A phenylalanine on a helix near the end of the target sits among aromatic and aliphatic side chains from both chains of an antibody Fv. The target is a DUF3006 domain-containing protein from Ellagibacter, and the site runs from this helix to neighbouring loops and strands bearing acidic residues.

Target sequence: MDDAIYVIDRIEEGIAVLVRDSGEKMEVPLSGLPSGAHEGSCLRPCERGFALDEGEEATRKRRIERKLNALFVD

Starting Fv: VH: QVQLVESGGGVVQPGRSLRLSCAASGFAFSFSVMHWVRQAPGKGLEWVAVIGSDGGFKYSVDSVKGRFTISRDNSKNTLFLQMNSLRAEDTAVYYCAKVNFRLGLSMGFDVWGQGTTVTVSS VL: QSVLTQPPSVSAAPGQKVTISCSGSSSNIGSFPVSWYQQLPGTAPKLLIYDNNKRSSGIPDRFSGSKSGTSTTLGITGLQTGDEADYYCGTIDKSLMAKVFGGGTKLTVL

The predicted pose of the binder on its target:
């Protein structure tokens, strides 16, 4: 199963380190990414480079925060 | 450059209040879960409180529950700790810290501020 | 004191290897990922290890972590004088419903 999603792991000196769920890494200049790209952004490859997937980012964040919240209230 | 800077510490008498601030820069603060951790003089680290990225989830350790309130203002990239009814045992350096949720709950505190000192003495 | 038990101190000579243990229970280390922190004198803690055995960004590979059952261990090889610091393990404790740290271990490089 191909995972088309990259996540920005970190940004150092204008270079974004992208990681797939498989652990594969690549480095891309931040200037080559869509406006608003940040640590934790989800990116999909497209003809013009990468597109933000804000829906996927929100889904991943919500899942993690629900698990965290359950640990403290249950 | 990712940075957290705490402020608002000082010397106060027991029963008084202080409000700590943590200014964040260099990362997407509004998408980060934020924490307060404290360290009494000569002692180890003690976790104090957590707040979810939109502020809808908050939790604090039992020893400060009802006295301390964690909050955030995402429009100003600022985390707060309102500390009421301060006690001598609250004397500590207070750090704000963030967790990178990229790989789930397993990330530790990957960025810390330098801390702000709170001294509660009569 | 802490539900995570660390030795108060360890020491070794430059170039040697040292390990720092952290013992807990099924309500913490046995159930949740462990992180390790270095605190140099007068500074904020710095993340060394997360997710039991993964190094944080910029941490050299002479730092390592492992976990077995309800215990975790930080290993440091090629010891340097700049490694003198306090070291803390950290995780979540289900019974306390809190994040918890070990009491800390002072490493002295002789």
């Amino acid at each position: 199963m191909d995972d088309a999603i990259y996540v920005i792991d970190r940004i150092e000196e204008g270079i974004a380190v992208l990681v797939r769920d498989s652990g594969e890494k690549m480095e891309v200049p931040l200037s080559g990414l869509p406006s608003g790209a940040h640590e934790g952004s989800c990116l999909r490859p497209c003809e013009r480079g990468f597109a933000l997937d804000e829906g996927e980012e929100a889904t991943r964040k919500r899942r993690i925060e629900r698990k965290l919240n359950a640990l403290f209230v249950d | 450059q990712v940075q957290l800077v705490e402020s608002g510490g000082g010397v106060v008498q027991p029963g008084r209040s202080l409000r700590l601030s943590c200014a964040a820069s260099g990362f997407a603060f509004s998408f980060s879960v934020m924490h307060w951790v404290r360290q009494a003089p000569g002692k180890g680290l003690e976790w104090v409180a957590v707040i979810g990225s939109d502020g809808g989830f908050k939790y604090s350790v039992d020893s400060v529950k009802g006295r301390f309130t964690i909050s955030r203002d995402n429009s100003k990239n600022t985390l707060f700790l309102q500390m009421n009814s301060l006690r001598a045992e609250d004397t500590a350096v207070y750090y704000c810290a963030k967790v990178n949720f990229r790989l789930g709950l397993s990330m530790g505190f990957d960025v810390w501020g330098q801390g702000t000192t709170v001294t509660v003495s009569s | 004191q802490s539900v995570l038990t660390q030795p108060p101190s360890v020491s070794a000579a430059p170039g040697q290897k040292v390990t720092i243990s952290c013992s807990g229970s099924s309500s913490n280390i046995g159930s949740f990922p462990v992180s390790w922190y270095q605190q140099l004198p007068g500074t904020a803690p710095k993340l060394l290890i997360y997710d039991n055995n993964k190094r944080s960004s910029g941490i050299p590979d002479r730092f390592s972590g492992s976990k077995s059952g309800t215990s975790t261990t930080l290993g440091i090889t090629g010891l340097q004088t700049g490694d003198e610091a306090d070291y803390y393990c950290g995780t979540i404790d289900k019974s306390l419903m809190a994040k918890v740290f070990g009491g800390g271990t002072k490493l002295t490089v002789l």

Numbering is sequential along each chain and follows no antibody scheme. All structures are computed, and every statement about binding rests on prediction rather than measurement.

The first variant carries heavy-chain p.Asn100Arg in CDR-H3, where asparagine hydrogen-bonds to target Glu39 and the backbone of target Asp9. Predicted affinity rises, and the edit enters the working design. Arginine forms a salt bridge with Asp9, which probably outweighs the cost of lying near the target's positive Arg10.

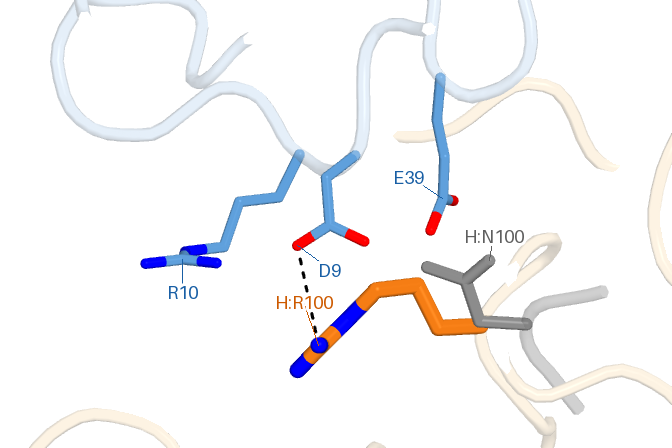
Heavy-chain p.Asn100Arg with target Asp9, Arg10 and Glu39, showing the old side chain in gray, the new in orange and target residues in blue. Here and below, any dashes link polar atoms that lie close in one sampled model; the text follows the consensus of the predictions, so the two can differ.

In CDR-H2, heavy-chain p.Gly52Tyr replaces a glycine that only grazes target Glu65. The modelled interface deteriorates sharply, so glycine stays. The complex cannot be modelled reliably, though the ring may be hard to fit among the existing neighbours.

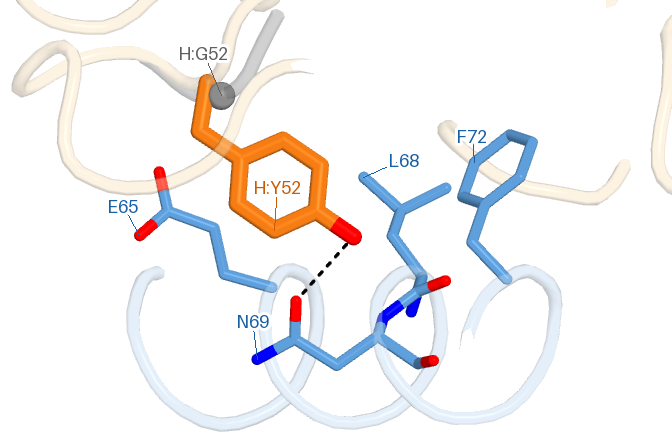
Heavy-chain p.Gly52Tyr with target Glu65, Leu68, Asn69 and Phe72.

Heavy-chain p.Lys98Ser changes a CDR-H3 lysine that forms a salt bridge with target Glu39. The edit is predicted to weaken binding and is dropped. Its geometry is uncertain, but a short, neutral serine cannot supply that charge pair, which may explain the loss.

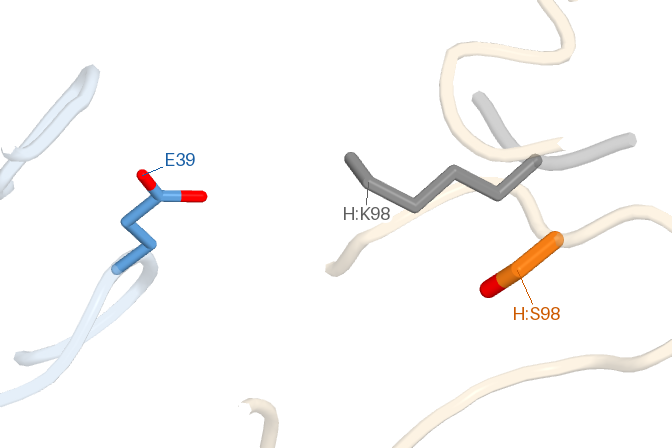
Heavy-chain p.Lys98Ser beside target Glu39.

Next, heavy-chain p.Tyr59Leu alters a CDR-H2 tyrosine that lies against target Asn69 and Phe72 and hydrogen-bonds to the former. Predicted affinity falls steeply, and tyrosine is retained. No dependable structure emerges; leucine plausibly suffers from lacking both the broad ring and the hydroxyl.

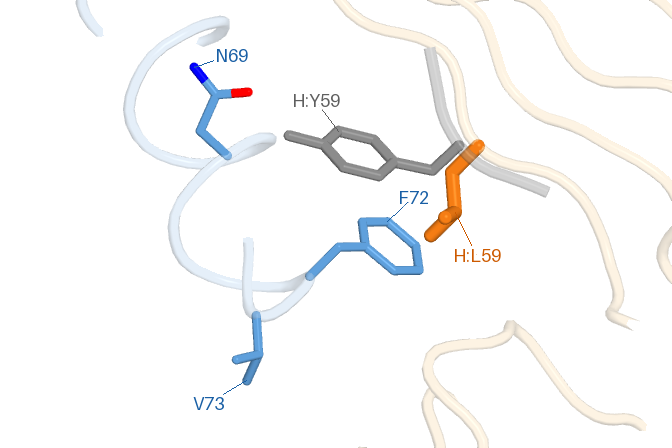
Heavy-chain p.Tyr59Leu with target Asn69, Phe72 and Val73.

Heavy-chain p.Val33Ile adds one carbon to a CDR-H1 residue resting on target Glu65 and Leu68. The modelled interface improves, and isoleucine is carried forward. It touches the same two residues, perhaps filling the space more snugly. Elsewhere, heavy-chain Arg100 gains contact with target Glu39, while heavy-chain Phe31 loses target Glu57.

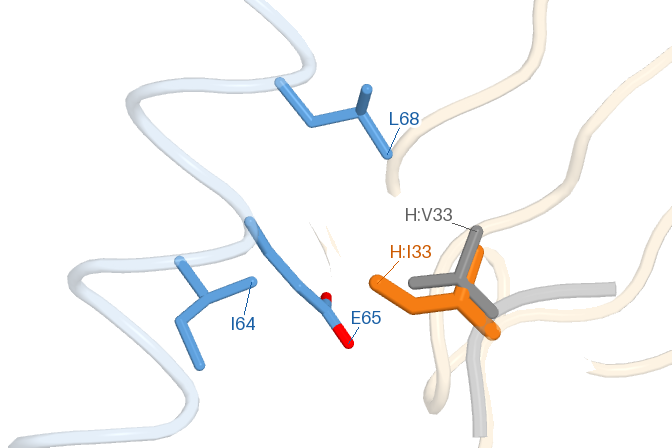
Heavy-chain p.Val33Ile with target Ile64, Glu65 and Leu68.

With heavy-chain p.Gly104Met, a long side chain replaces a CDR-H3 glycine that skims target Ile64 and Leu68. The edit is predicted to be tolerated, with no clear gain, so the working design keeps glycine. Methionine settles against Ile64, but the added contact apparently brings little in this setting.

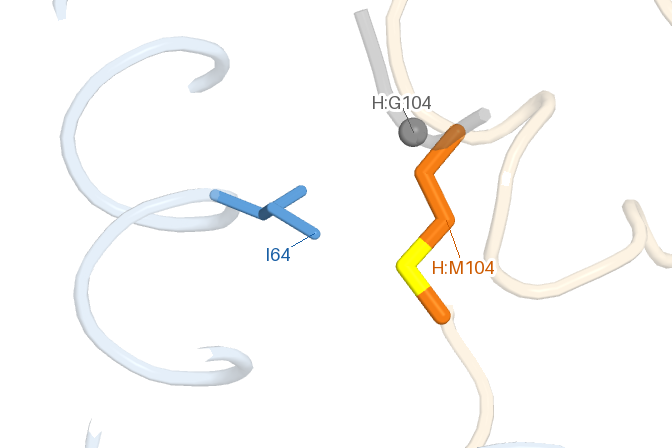
Heavy-chain p.Gly104Met beside target Ile64.

Heavy-chain p.Phe31Ile removes a CDR-H1 ring that leans on target His38. Predicted affinity falls, and phenylalanine stays. Isoleucine still touches His38, so the contacts alone do not explain the result. A flat ring may fit histidine better than a branched chain does.

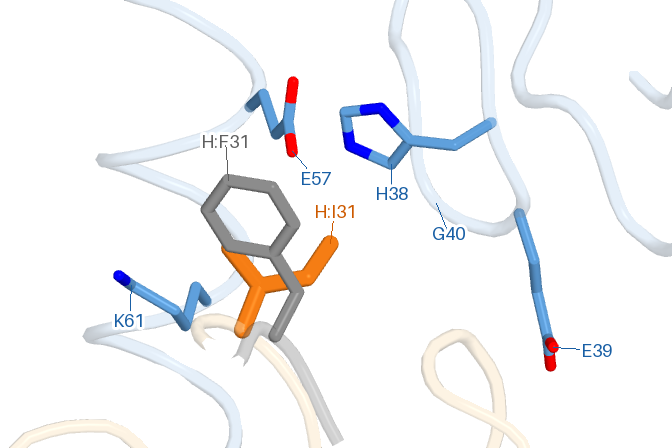
Heavy-chain p.Phe31Ile with target His38, Glu39, Gly40, Glu57 and Lys61.

One variant combines heavy-chain p.Ile33Val and p.Ser53Lys with light-chain p.Ser31Ala. Ile33 contacts target Glu65 and Leu68, Ser53 hydrogen-bonds to Glu65 through both backbone and side chain, and light-chain Ser31 has no consistent target partner. The combination is predicted to be severely damaging and is discarded. Without a trustworthy structure or separate tests, the cause remains open. Losing the serine hydroxyl is one candidate, even though lysine's charge complements glutamate.

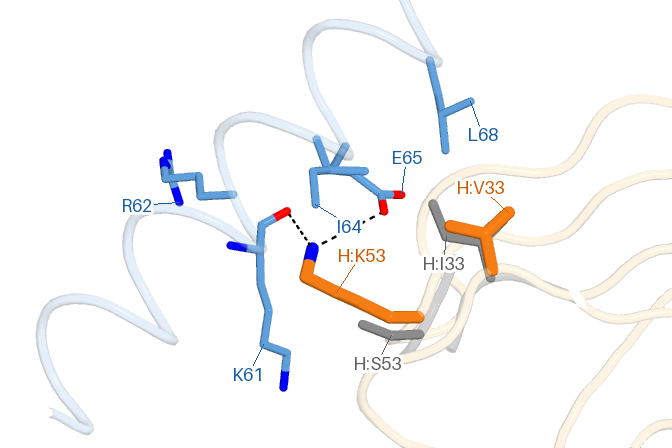
Heavy-chain p.Ser53Lys and p.Ile33Val with target Lys61, Arg62, Ile64, Glu65 and Leu68.

Heavy-chain p.Ile33Asn puts an amide where isoleucine meets target Glu65 and Leu68. This is predicted to weaken binding greatly, and isoleucine remains. The new contacts cannot be assigned with confidence, but the comparison with valine and isoleucine suggests that Leu68 needs a nonpolar neighbour.

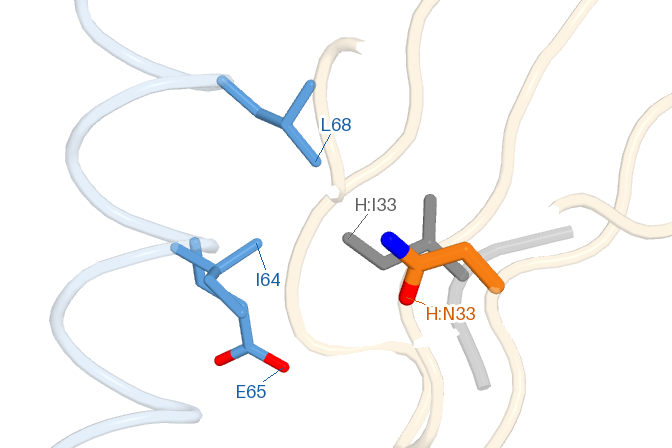
Heavy-chain p.Ile33Asn with target Ile64, Glu65 and Leu68.

Nearby in CDR-H1, heavy-chain p.Ser30Trp enlarges a residue that scarcely reaches target Lys61. The edit is predicted to be advantageous and joins the working design. Tryptophan lies against target His38, while heavy-chain Phe31 picks up target Gly40 and Glu57. Broader packing around the histidine probably outweighs a hydrogen bond lost between light-chain Ser57 and target Arg10.

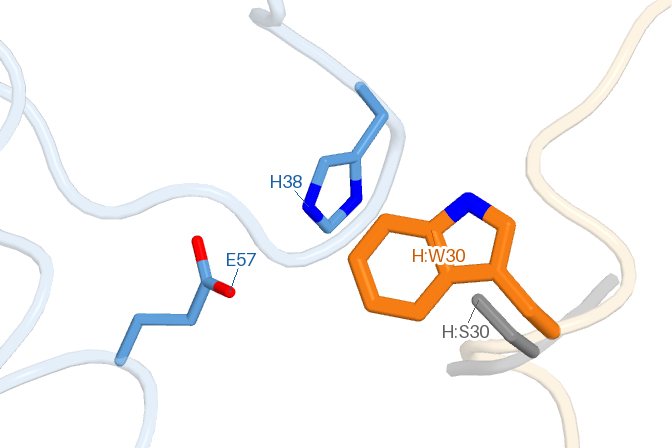
Heavy-chain p.Ser30Trp with target His38 and Glu57.

Heavy-chain p.Arg100His replaces the arginine that touches target Asp9, Arg10 and Glu39 and pairs with the charge of Asp9. The modelled interface deteriorates, so arginine is kept. Histidine contacts Asp9 and hydrogen-bonds to its side chain and backbone, but these bonds from a mostly neutral ring seem not to make up for the salt bridge.

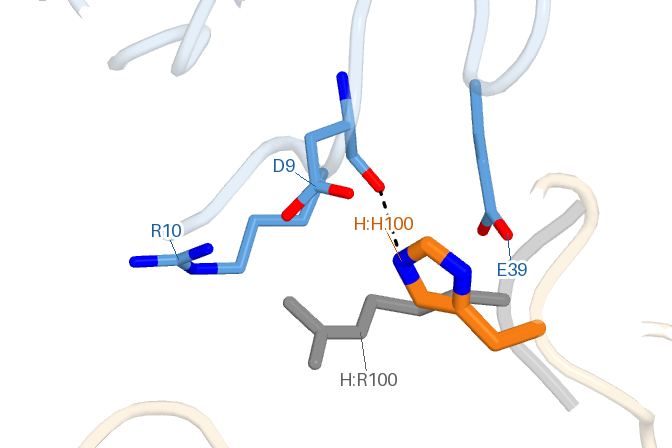
Heavy-chain p.Arg100His with target Asp9, Arg10 and Glu39.

In heavy-chain p.Ala28Asn, the outgoing residue is a small CDR-H1 alanine tucked against target His38. Predicted affinity falls markedly, and the edit is set aside. Asparagine keeps the contact and even adds a hydrogen bond to His38, so the contacts offer no explanation. Crowding, or the cost of stripping water from the amide, might be responsible.

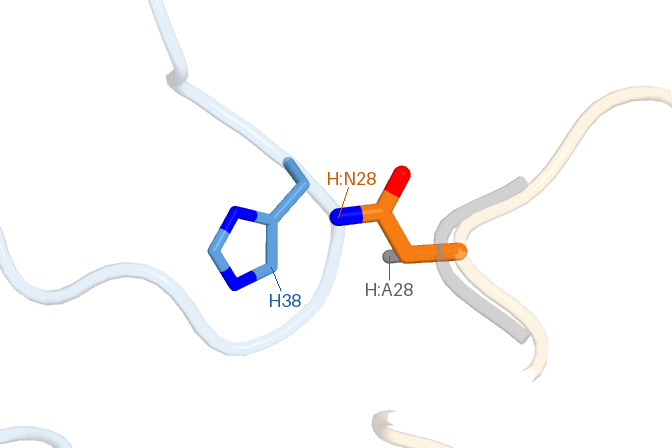
Heavy-chain p.Ala28Asn beside target His38.

Heavy-chain p.Arg100Leu places a hydrophobic side chain where arginine bridges to target Asp9 and touches Arg10 and Glu39. It is predicted to be damaging, leaving the working design unchanged. Leucine contacts only Asp9, and heavy-chain Asp110 now lies near the similarly charged target Glu39. Asparagine, histidine and leucine all trail arginine, suggesting that positive charge and reach matter here.

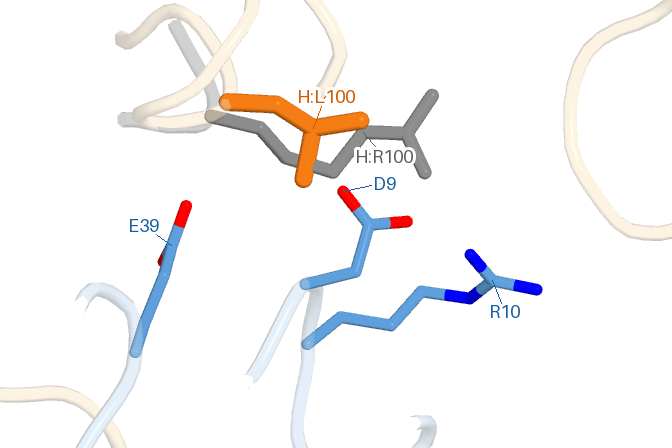
Heavy-chain p.Arg100Leu with target Asp9, Arg10 and Glu39.

Heavy-chain p.Ile33Val, p.Gly52Asn and p.Gly104Met arrive together. Ile33 rests on target Glu65 and Leu68, while Gly52 and Gly104 merely brush target Glu65 and Ile64, respectively. The set is predicted to strengthen binding, and all three edits are adopted. Val33 keeps both contacts, Asn52 touches and hydrogen-bonds to Glu65, and Met104 spans Ile64, Glu65 and Leu68. Heavy-chain Asp54 also no longer sits near the negative charge of Glu65. Methionine alone made little difference earlier, so the smaller valine may give it room, or asparagine may supply the gain; no single edit can be credited.

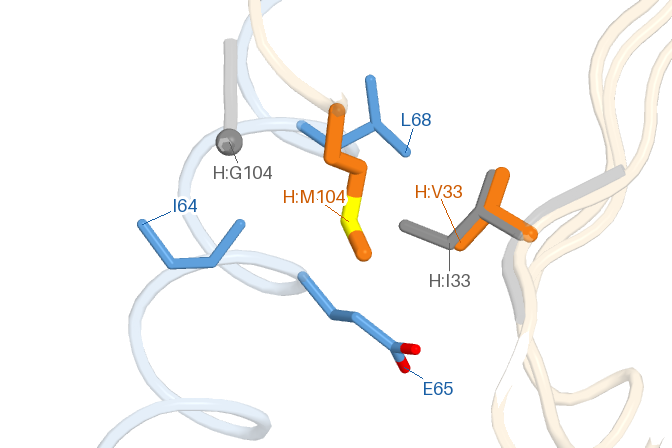
Heavy-chain p.Ile33Val and p.Gly104Met with target Ile64, Glu65 and Leu68.

Another variant joins heavy-chain p.Phe31Gln and p.Phe57Tyr to light-chain p.Met97Trp. Beforehand, Phe31 covers target His38, Gly40, Glu57 and Lys61, Phe57 meets target Leu68 and Asn69, and Met97 touches target Phe72. The modelled interface deteriorates badly, and none is kept. Gln31 hydrogen-bonds to His38 and Glu57 but packs against His38 alone. Tyr57 trades Leu68 for Phe72, also bonding to its backbone, and Trp97 reaches target Leu71, Phe72 and Val73. Heavy-chain Val33 and Asn52 both lose their packing with target Glu65. Lost aromatic packing at position 31 would fit the earlier isoleucine result, although the effects cannot be separated.

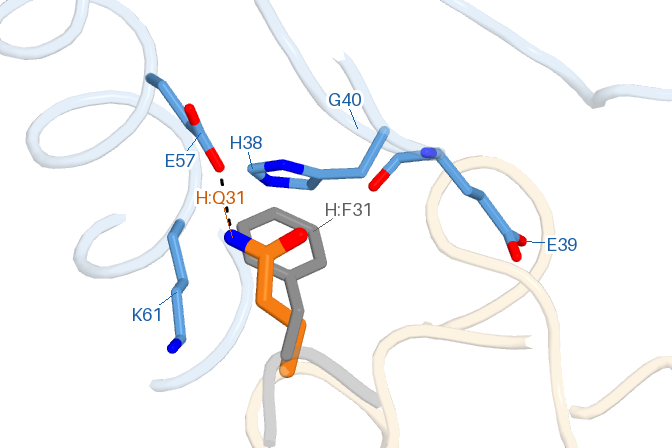
Heavy-chain p.Phe31Gln with target His38, Glu39, Gly40, Glu57 and Lys61.

Heavy-chain p.Asn52Tyr, p.Phe57Met and p.Lys98His change, in turn, a hydrogen-bond partner of target Glu65, a ring on target Leu68 and Asn69, and the salt-bridge partner of target Glu39. Predicted affinity falls, and the working design stands. Tyr52 fits against Glu65, Leu68 and Asn69 and bonds to the Asn69 backbone, but heavy-chain Val33 loses both its contacts. Met57 hardly reaches Asn69, and His98 offers Glu39 only a hydrogen bond. Any of these losses could contribute.

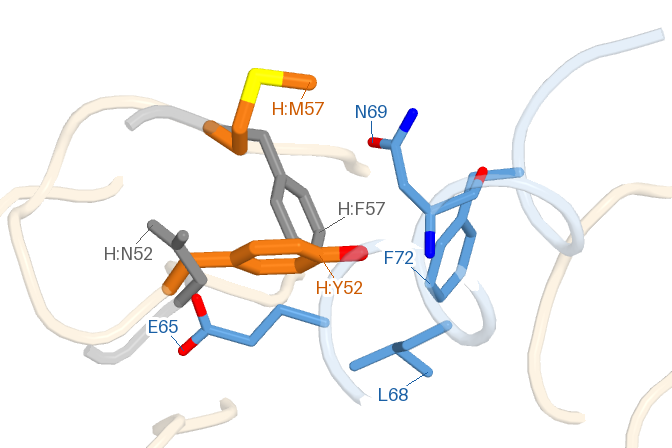
Heavy-chain p.Asn52Tyr and p.Phe57Met with target Glu65, Leu68, Asn69 and Phe72.

The best design overall carries heavy-chain p.Ser30Trp, p.Gly52Asn, p.Asn100Arg and p.Gly104Met, with position 33 back at valine and the light chain unchanged. Its interface is modelled with confidence, and its predicted affinity is far above that of the start.

Final Fv: VH: QVQLVESGGGVVQPGRSLRLSCAASGFAFWFSVMHWVRQAPGKGLEWVAVINSDGGFKYSVDSVKGRFTISRDNSKNTLFLQMNSLRAEDTAVYYCAKVRFRLMLSMGFDVWGQGTTVTVSS VL: QSVLTQPPSVSAAPGQKVTISCSGSSSNIGSFPVSWYQQLPGTAPKLLIYDNNKRSSGIPDRFSGSKSGTSTTLGITGLQTGDEADYYCGTIDKSLMAKVFGGGTKLTVL

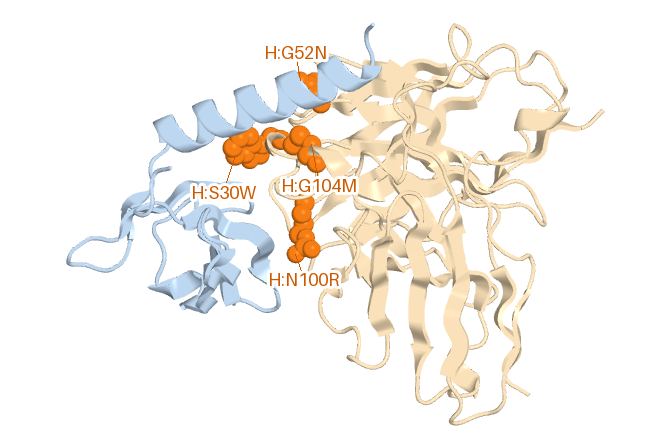
The whole final complex, with the target in pale blue, the binder in pale orange and side chains that differ from the start as orange spheres.

Against this target, the predictions favor positive charge facing the acidic patch: heavy-chain Arg100 and Arg102 at target Asp9, and heavy-chain Lys98 at target Glu39. Around target His38, they favor aromatic rings at heavy-chain positions 30 and 31 beside a small alanine at 28.

Along the helix, the preferred design covers target Ile64 and Leu68 with nonpolar side chains at heavy-chain positions 33, 104 and 105, and offers target Glu65 compact hydrogen-bond donors at 52 and 53. Heavy-chain Trp47, Val50, Tyr59 and Met107 join light-chain Met97 around target Phe72, though only Tyr59 among these is varied alone.

On the heavy chain, the predictions argue against removing the charge at 98 or 100, losing the ring at 31 or 59, and placing asparagine at 28 or 33 or tyrosine at 52. An extra hydrogen bond is not by itself a reason to expect tighter binding, especially where it replaces packing or a salt bridge.